Interviewer: The target is a GSKIP domain-containing protein from Cyanobacteriota, possibly just one domain of it: MLEVTTIKQTALNYLLSDLEVFPDHHHLFEVVGATCFDNNECMVNISIVGLVGKYWNVFVDSNTGEVLPGCEFNTDGQDLNEPHQYSHLPDYLNQLLDRLTAEEVIRQIRRR

The starting nanobody, numbered sequentially along its chain, is: EVQLVESGGGLVQAGGSLRLSCVASGIDIRYYNMAWYRQPPGNERDWVATIFGSYIRYADSVKGRFTVSRDNAKNTLYLQMNSLEPEDTATYYCWDNRNEIWGQGTLVTVSS

Predicted complex (target, then binder):
Amino acid sequence: MLEVTTIKQTALNYLLSDLEVFPDHHHLFEVVGATCFDNNECMVNISIVGLVGKYWNVFVDSNTGEVLPGCEFNTDGQDLNEPHQYSHLPDYLNQLLDRLTAEEVIRQIRRR
Amino acid sequence: EVQLVESGGGLVQAGGSLRLSCVASGIDIRYYNMAWYRQPPGNERDWVATIFGSYIRYADSVKGRFTVSRDNAKNTLYLQMNSLEPEDTATYYCWDNRNEIWGQGTLVTVSS
């Protein structure tokens, strides 16, 4: 089993690359938790500084460090249009969050 | 200061039910990766269940018998334990994944 610190960093690096986050803005992202389950899978929770109720779950194999399928963005839905949560972010991140939030709310509604 | 206080443990016969509570202060549990762990006598702590936003997951050994939930108004995490078995005997802990804070635990004893 890999060290939890390595698992957290692997997940963060994957997300920053996947979202095409500009390097000057990497500091805006933070790991806010990690849980290793009973099946060699760890879930790493990543959010943006200052956001409430919005986060990504990145799944990592605890033995190999491979990022697993199922990366997802989640929201509680209550903060969809709170402009104060976005004032510290560059425009492209605000646009990304708006799109992901809307997609996640639709997905949650369509979920059985 | 973040603080987690578990309660609801006790002695119960096999097949019985028990509901544990974890009252949090210093954080809003709605936005945190919260979990239940348990430590059987003489053993290490084992992951039981995780709740983070809409994400909920259970260890295979408790799936179908245990339900994690929260009451956001009371800032309280719950673990409903049904169909209890002697193997469920343990001290149960609430865990705040972000701050890495444990509660003091509550003892559950399941008699045959």

Designer: All the structures and binding effects here are computed predictions, not experimental findings.

Interviewer: Would swapping the starting design for the R98F mutant improve our binder?

Designer: No, it's a predicted setback. R98, in the binder's CDR3, forms a salt bridge with the target's E30 and rests against V32. Phenylalanine cannot keep that charge pairing, which may be the cost, but the mutant has no reliable pose to inspect. The starting design remains our template.

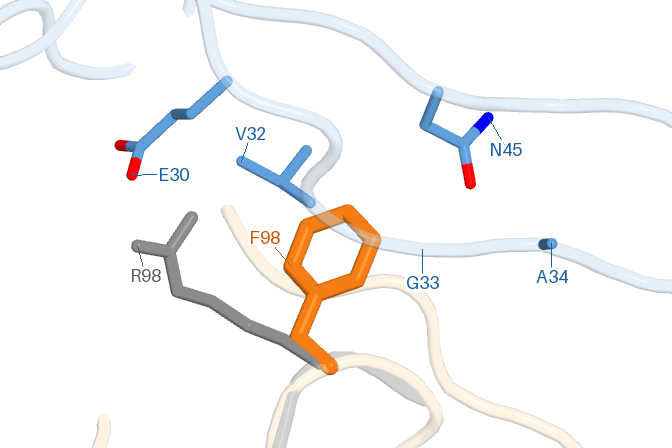
R98F laid onto the earlier pose near the target's E30, V32 and N45, with the old side chain gray, the new one orange and target residues blue. In every panel, a dashed line is a polar contact in that particular model; a bond that most other predictions lack is treated as absent in the text.

Interviewer: What's your verdict on Y31H: a help, a hindrance, or neither?

Designer: A help, in the model. In CDR1, tyrosine lies against the target's loop residues V52 and G53. Histidine keeps the V52 contact and adds a hydrogen bond to the target's D76, so the smaller polar ring seems to suit a spot with both greasy and acidic neighbors. This becomes the template.

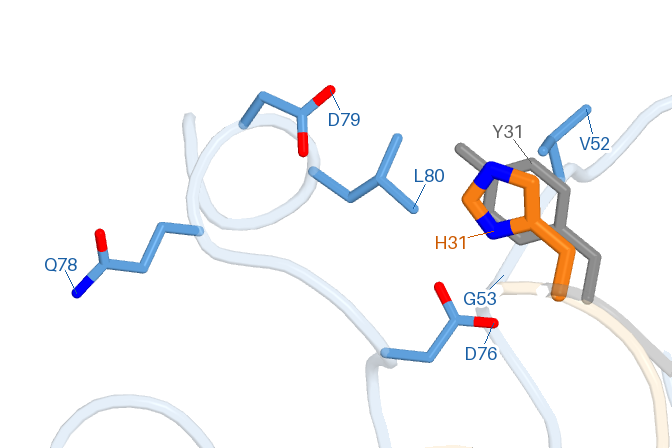
Y31H with the target's V52, G53 and D76.

Interviewer: Is N33R with R57H enhancing, neutral or detrimental for affinity?

Designer: Strongly detrimental, by prediction. The binder's N33, in CDR1, hydrogen-bonds to the target's strand residues T35 and N45. Its R57, in CDR2, lies on the target's F37 and pairs with E41. Arginine may be too long at 33 and histidine too short at 57, but with no dependable pose I can't separate the two.

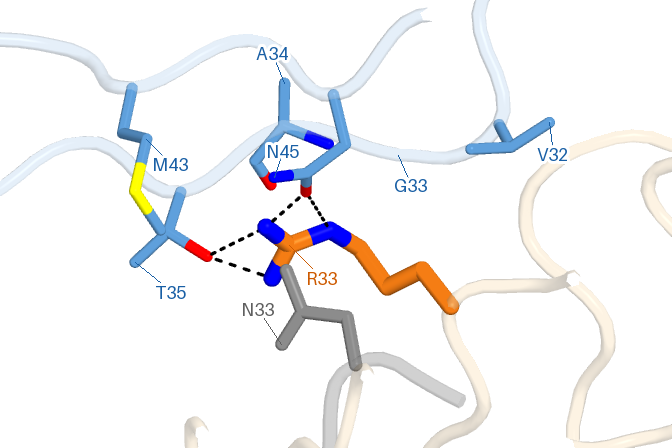
N33R with the target's T35, M43 and N45.

Interviewer: Is the N33T, F52Y mutant a stronger binder?

Designer: No, it's predicted to be far weaker, and its placement is uncertain. Threonine may not reach the partners of the binder's N33. In CDR2, F52 sits against the target's N45 and Y55, with a backbone hydrogen bond to the latter, and an added hydroxyl might not fit there. Either mutation could be responsible.

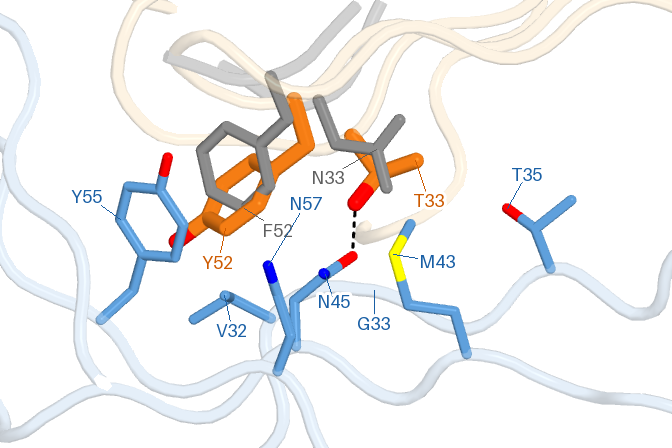
F52Y and N33T with the target's T35, N45 and Y55.

Interviewer: I'm thinking about H31R with N97D. Worth it?

Designer: Probably not; binding is predicted to fall sharply. R31 gives up the target's V52 and D76 for a salt bridge with E30 and a hydrogen bond to L51's backbone. In CDR3, D97 keeps asparagine's hydrogen bond to the backbone of the target's A34 and gains a salt bridge with K8.

Elsewhere, the binder's Y32 and N33 pick up contacts around the target's V32, but framework residues W47 and D60 lose the target's D38, and F52 loses its backbone bond. The binder appears to shift, and the new charge pairs don't seem to compensate.

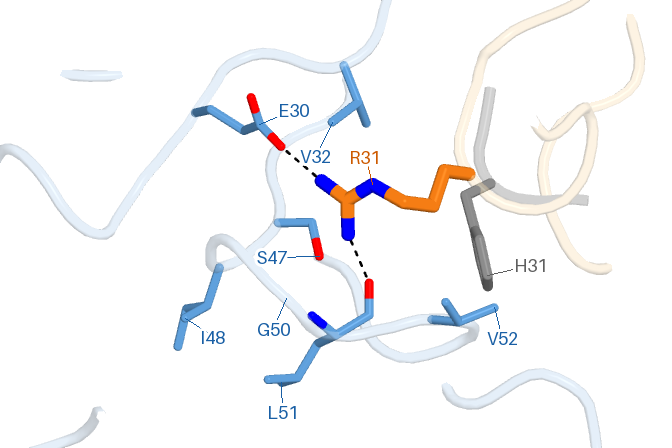
H31R near the target's E30, L51 and V52, with the old binder laid onto the new pose.

Interviewer: Does binding get better or worse with S54G and R57E?

Designer: Much worse, most likely, with no trustworthy pose. The binder's S54, in CDR2, only grazes the target's Y55 and N74, though glycine could loosen the loop. R57E puts a negative charge where arginine paired with the target's E41. I suspect repulsion, but the mutation isn't tested alone.

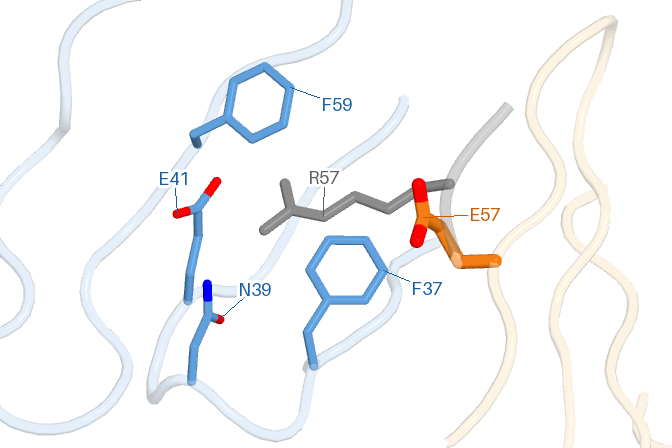
R57E with the target's F37, N39 and E41.

Interviewer: Would H31G with N33S improve on the template?

Designer: No, the model sees a large setback and can't place the mutant reliably. Glycine removes the ring that touches the target's V52 and bonds to D76, while serine may be too short to link T35 and N45. Both plausibly weaken CDR1's hold.

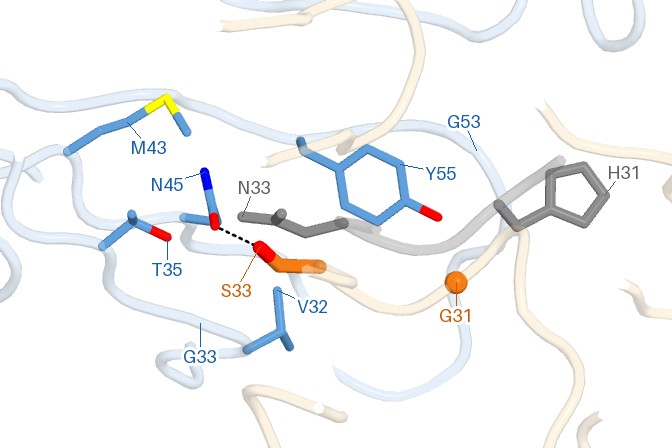
N33S and H31G with the target's T35, N45 and G53.

Interviewer: Is F52I with R98F a help or a hindrance?

Designer: A predicted help, and the new template. I52 keeps contact with the target's Y55 and trades N45 for M43. F98 forgoes the E30 salt bridge and spreads over the target's V32, G33 and N45. The backbone bond to the target's Y55 now comes from the binder's G53, while the binder's W47, Y55 and N97 each shed some packing.

Interviewer: How does that square with R98F alone?

Designer: Context seems to matter. Shrinking residue 52 may free room near the target's N45 for the ring at 98. But H31 is also present now, and F52I is never tested alone, so I credit the combination.

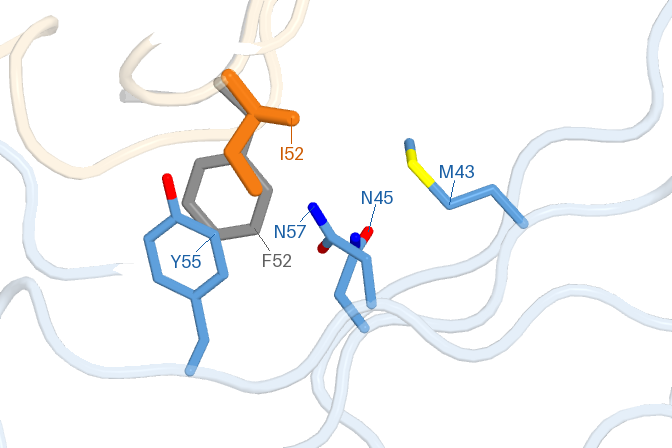
F52I with the target's M43, N45 and Y55.

Interviewer: How would you classify the effect of F98A on affinity?

Designer: Detrimental, as computed. Alanine only brushes the target's V32, leaving G33 and N45 uncovered. The binder's I52 also loses M43, and its G53 loses the backbone bond. That suggests the ring both covers this strand surface and helps hold CDR2 in position. We keep F98.

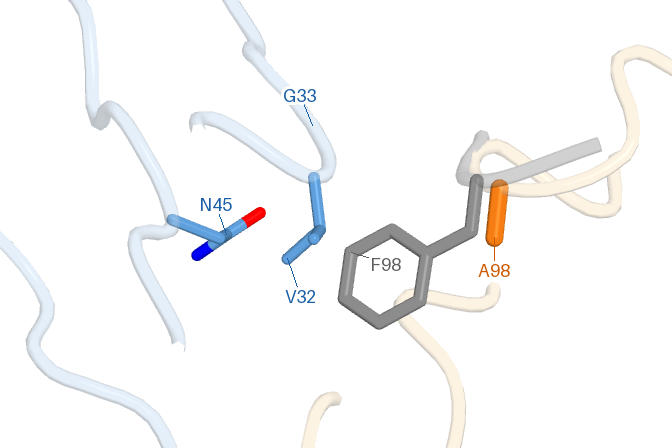
F98A with the target's V32, G33 and N45.

Interviewer: Does R30M with Y55I make a stronger binder?

Designer: Yes, stronger in the prediction, and both carry forward. In CDR2, the binder's Y55 lies on the target's M43 and F59, whereas I55 lies on M43 and N57. In CDR1, R30 rests on the target's D76, which methionine hardly reaches. The binder's R57 also loses a hydrogen bond to the target's N39. A compact hydrophobe may sit better against M43, but the contacts don't clearly explain the gain.

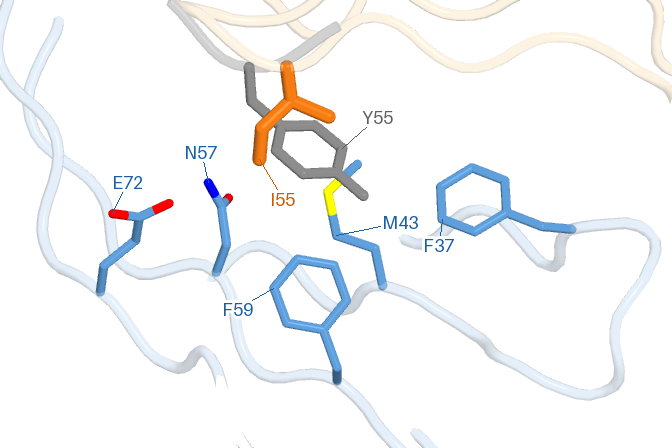
Y55I with the target's M43, N57 and F59.

Interviewer: What about N33Y with G53A? Worth making?

Designer: Probably not; a steep fall in binding is predicted, with no convincing pose. Tyrosine replaces the small amide that bonds to the target's T35 and N45. Alanine adds a methyl in CDR2, just where the binder's backbone bonds to the target's Y55. Either could crowd the interface.

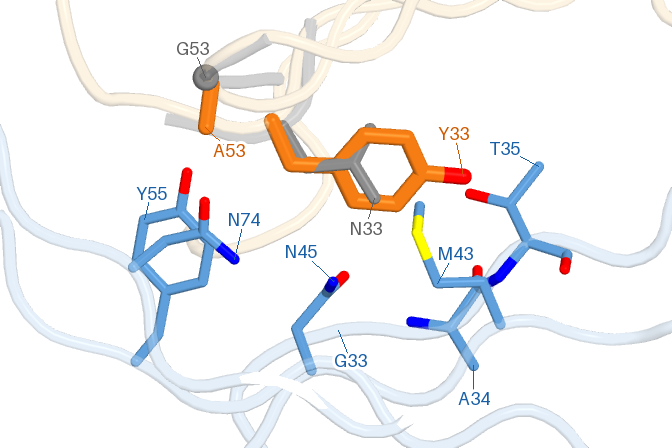
N33Y and G53A laid onto the earlier pose near the target's T35, N45 and Y55.

Interviewer: Can you tell me whether G53F makes binding better or worse?

Designer: Far worse, most likely. The ring reaches the target's N74, T75 and D76, but the backbone hydrogen bond to its Y55 disappears. Glycine probably allows a close approach or a backbone shape that phenylalanine can't match, and lying against polar residues seems poor compensation.

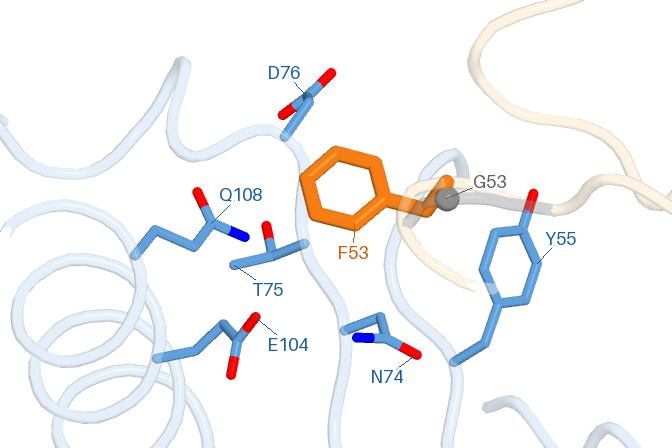
G53F with the target's Y55, N74, T75 and D76.

Interviewer: Would swapping the template for I52Y be an improvement?

Designer: No, a large predicted setback. Isoleucine nestles against the target's M43 and Y55. Tyrosine keeps Y55 but leaves M43 for N45 and N57. It may bury its hydroxyl poorly, or compete with the binder's F98 for the space by N45.

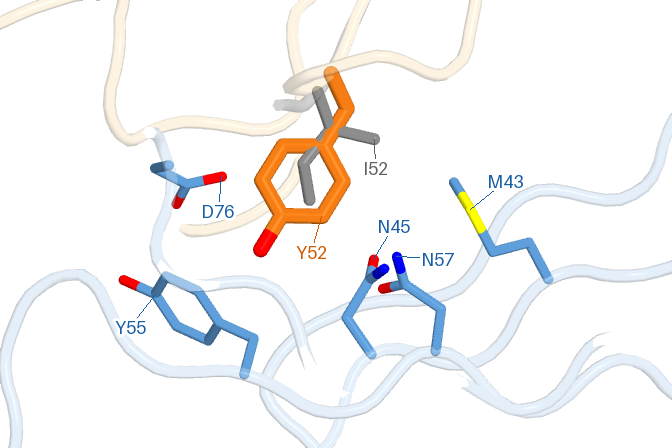
I52Y with the target's M43, N45, Y55 and N57.

Interviewer: And your verdict on S54R?

Designer: Neither help nor hindrance, the model says. Serine only skims the target's N74. Arginine forms salt bridges with the target's E72 and E104 and rests on R111, and the binder's M30 settles against D76. But the new positive charge is close to the target's R107 and R111, so attraction and repulsion may cancel. The template keeps serine.

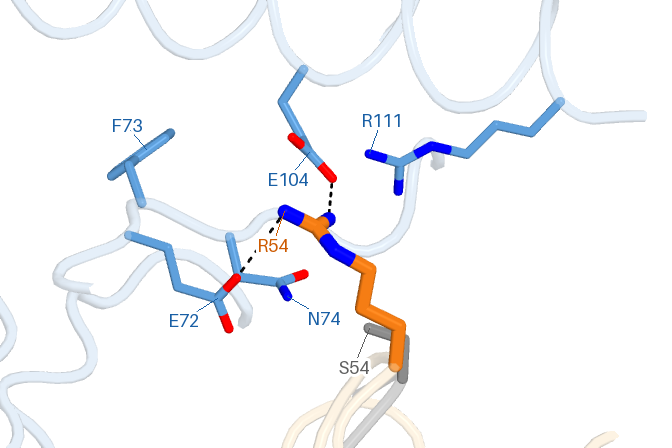
S54R with the target's E72, E104 and R111.

Interviewer: Is I52L with G53M enhancing, neutral or detrimental?

Designer: Detrimental, by prediction. Leucine keeps isoleucine's partners, the target's M43 and Y55. Methionine loses glycine's backbone bond and makes only glancing contact with the target's Y55, N74 and Q108. The binder's T50 gains the target's F37, while H31 slips off the target's G53. The lost bond echoes G53F, though leucine may share the blame.

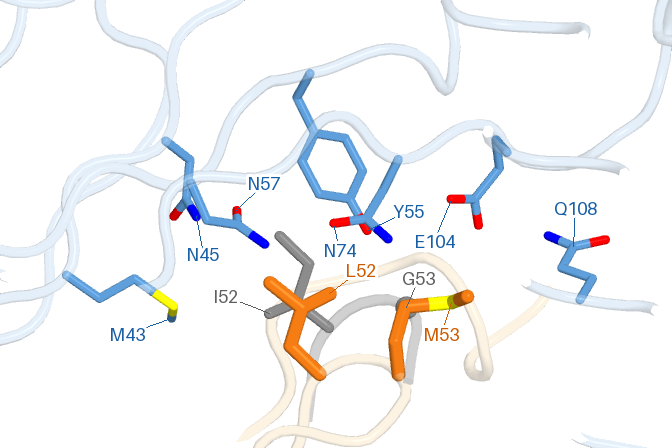
I52L and G53M with the target's M43, Y55, N74 and Q108.

Interviewer: Is the I52V, N97T mutant a stronger binder?

Designer: No, it's expected to be much weaker, and no clear pose emerges. Valine may underfill the space by the target's M43 and Y55, and threonine may miss the backbone of A34, which the binder's N97 bonds to. These are conservative changes, and I can't tell which matters more.

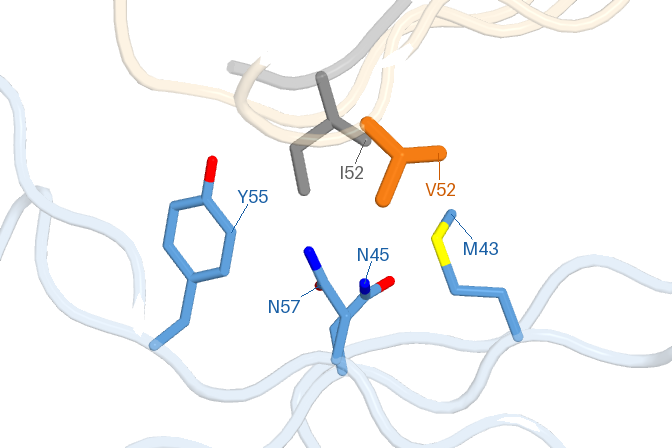
I52V laid onto the earlier pose near the target's M43 and Y55.

Interviewer: Is I52F with N97D worth it?

Designer: Probably not; binding is predicted to drop. F52 keeps the target's M43 and Y55 and adds N45 and N57, while D97 retains the bond to A34's backbone. The binder's M30 and T50 also gain contact with the target's D76 and F37, respectively. The contacts don't explain the loss, though crowding near F98 or burying aspartate's charge might.

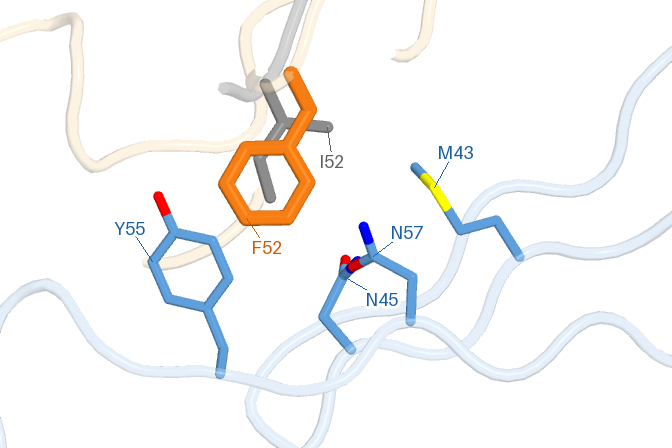
I52F with the target's M43, N45, Y55 and N57.

Interviewer: Which design comes out best overall?

Designer: The one carrying R30M, Y31H, F52I, Y55I and R98F. It is predicted to bind far better than the start, with a confidently modelled interface: EVQLVESGGGLVQAGGSLRLSCVASGIDIMHYNMAWYRQPPGNERDWVATIIGSIIRYADSVKGRFTVSRDNAKNTLYLQMNSLEPEDTATYYCWDNFNEIWGQGTLVTVSS

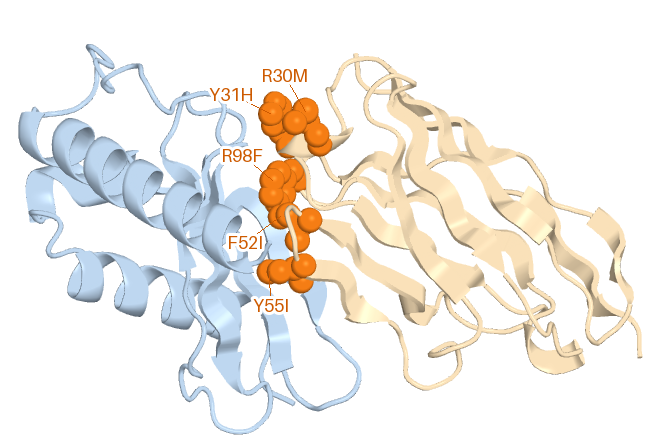
The final complex, with the target pale blue, the binder pale orange and side chains that differ from the start as orange spheres.

Interviewer: So what does this target want from a binder?

Designer: The predictions favor compact hydrophobes at binder positions 52 and 55, with isoleucines against the target's M43. Alongside them, they favor phenylalanine at 98 over the target's V32, G33 and N45. Histidine suits position 31, beside the target's V52 and D76, and glycine at 53 preserves the backbone bond to the target's Y55.

They also favor keeping the polar contacts: N33 to the target's T35 and N45, R57 to E41, and N97 to A34's backbone. Every mutant altering those is predicted to bind worse, though each carries a second mutation. Framework residues W47 and D60 meet the target around D38, but neither is varied.

The model argues against bulk at 53, tyrosine at 52, and stripping the ring from 98 once I52 is present. It also gives no reason to chase salt bridges for their own sake, since the mutants that add them bring no predicted gain.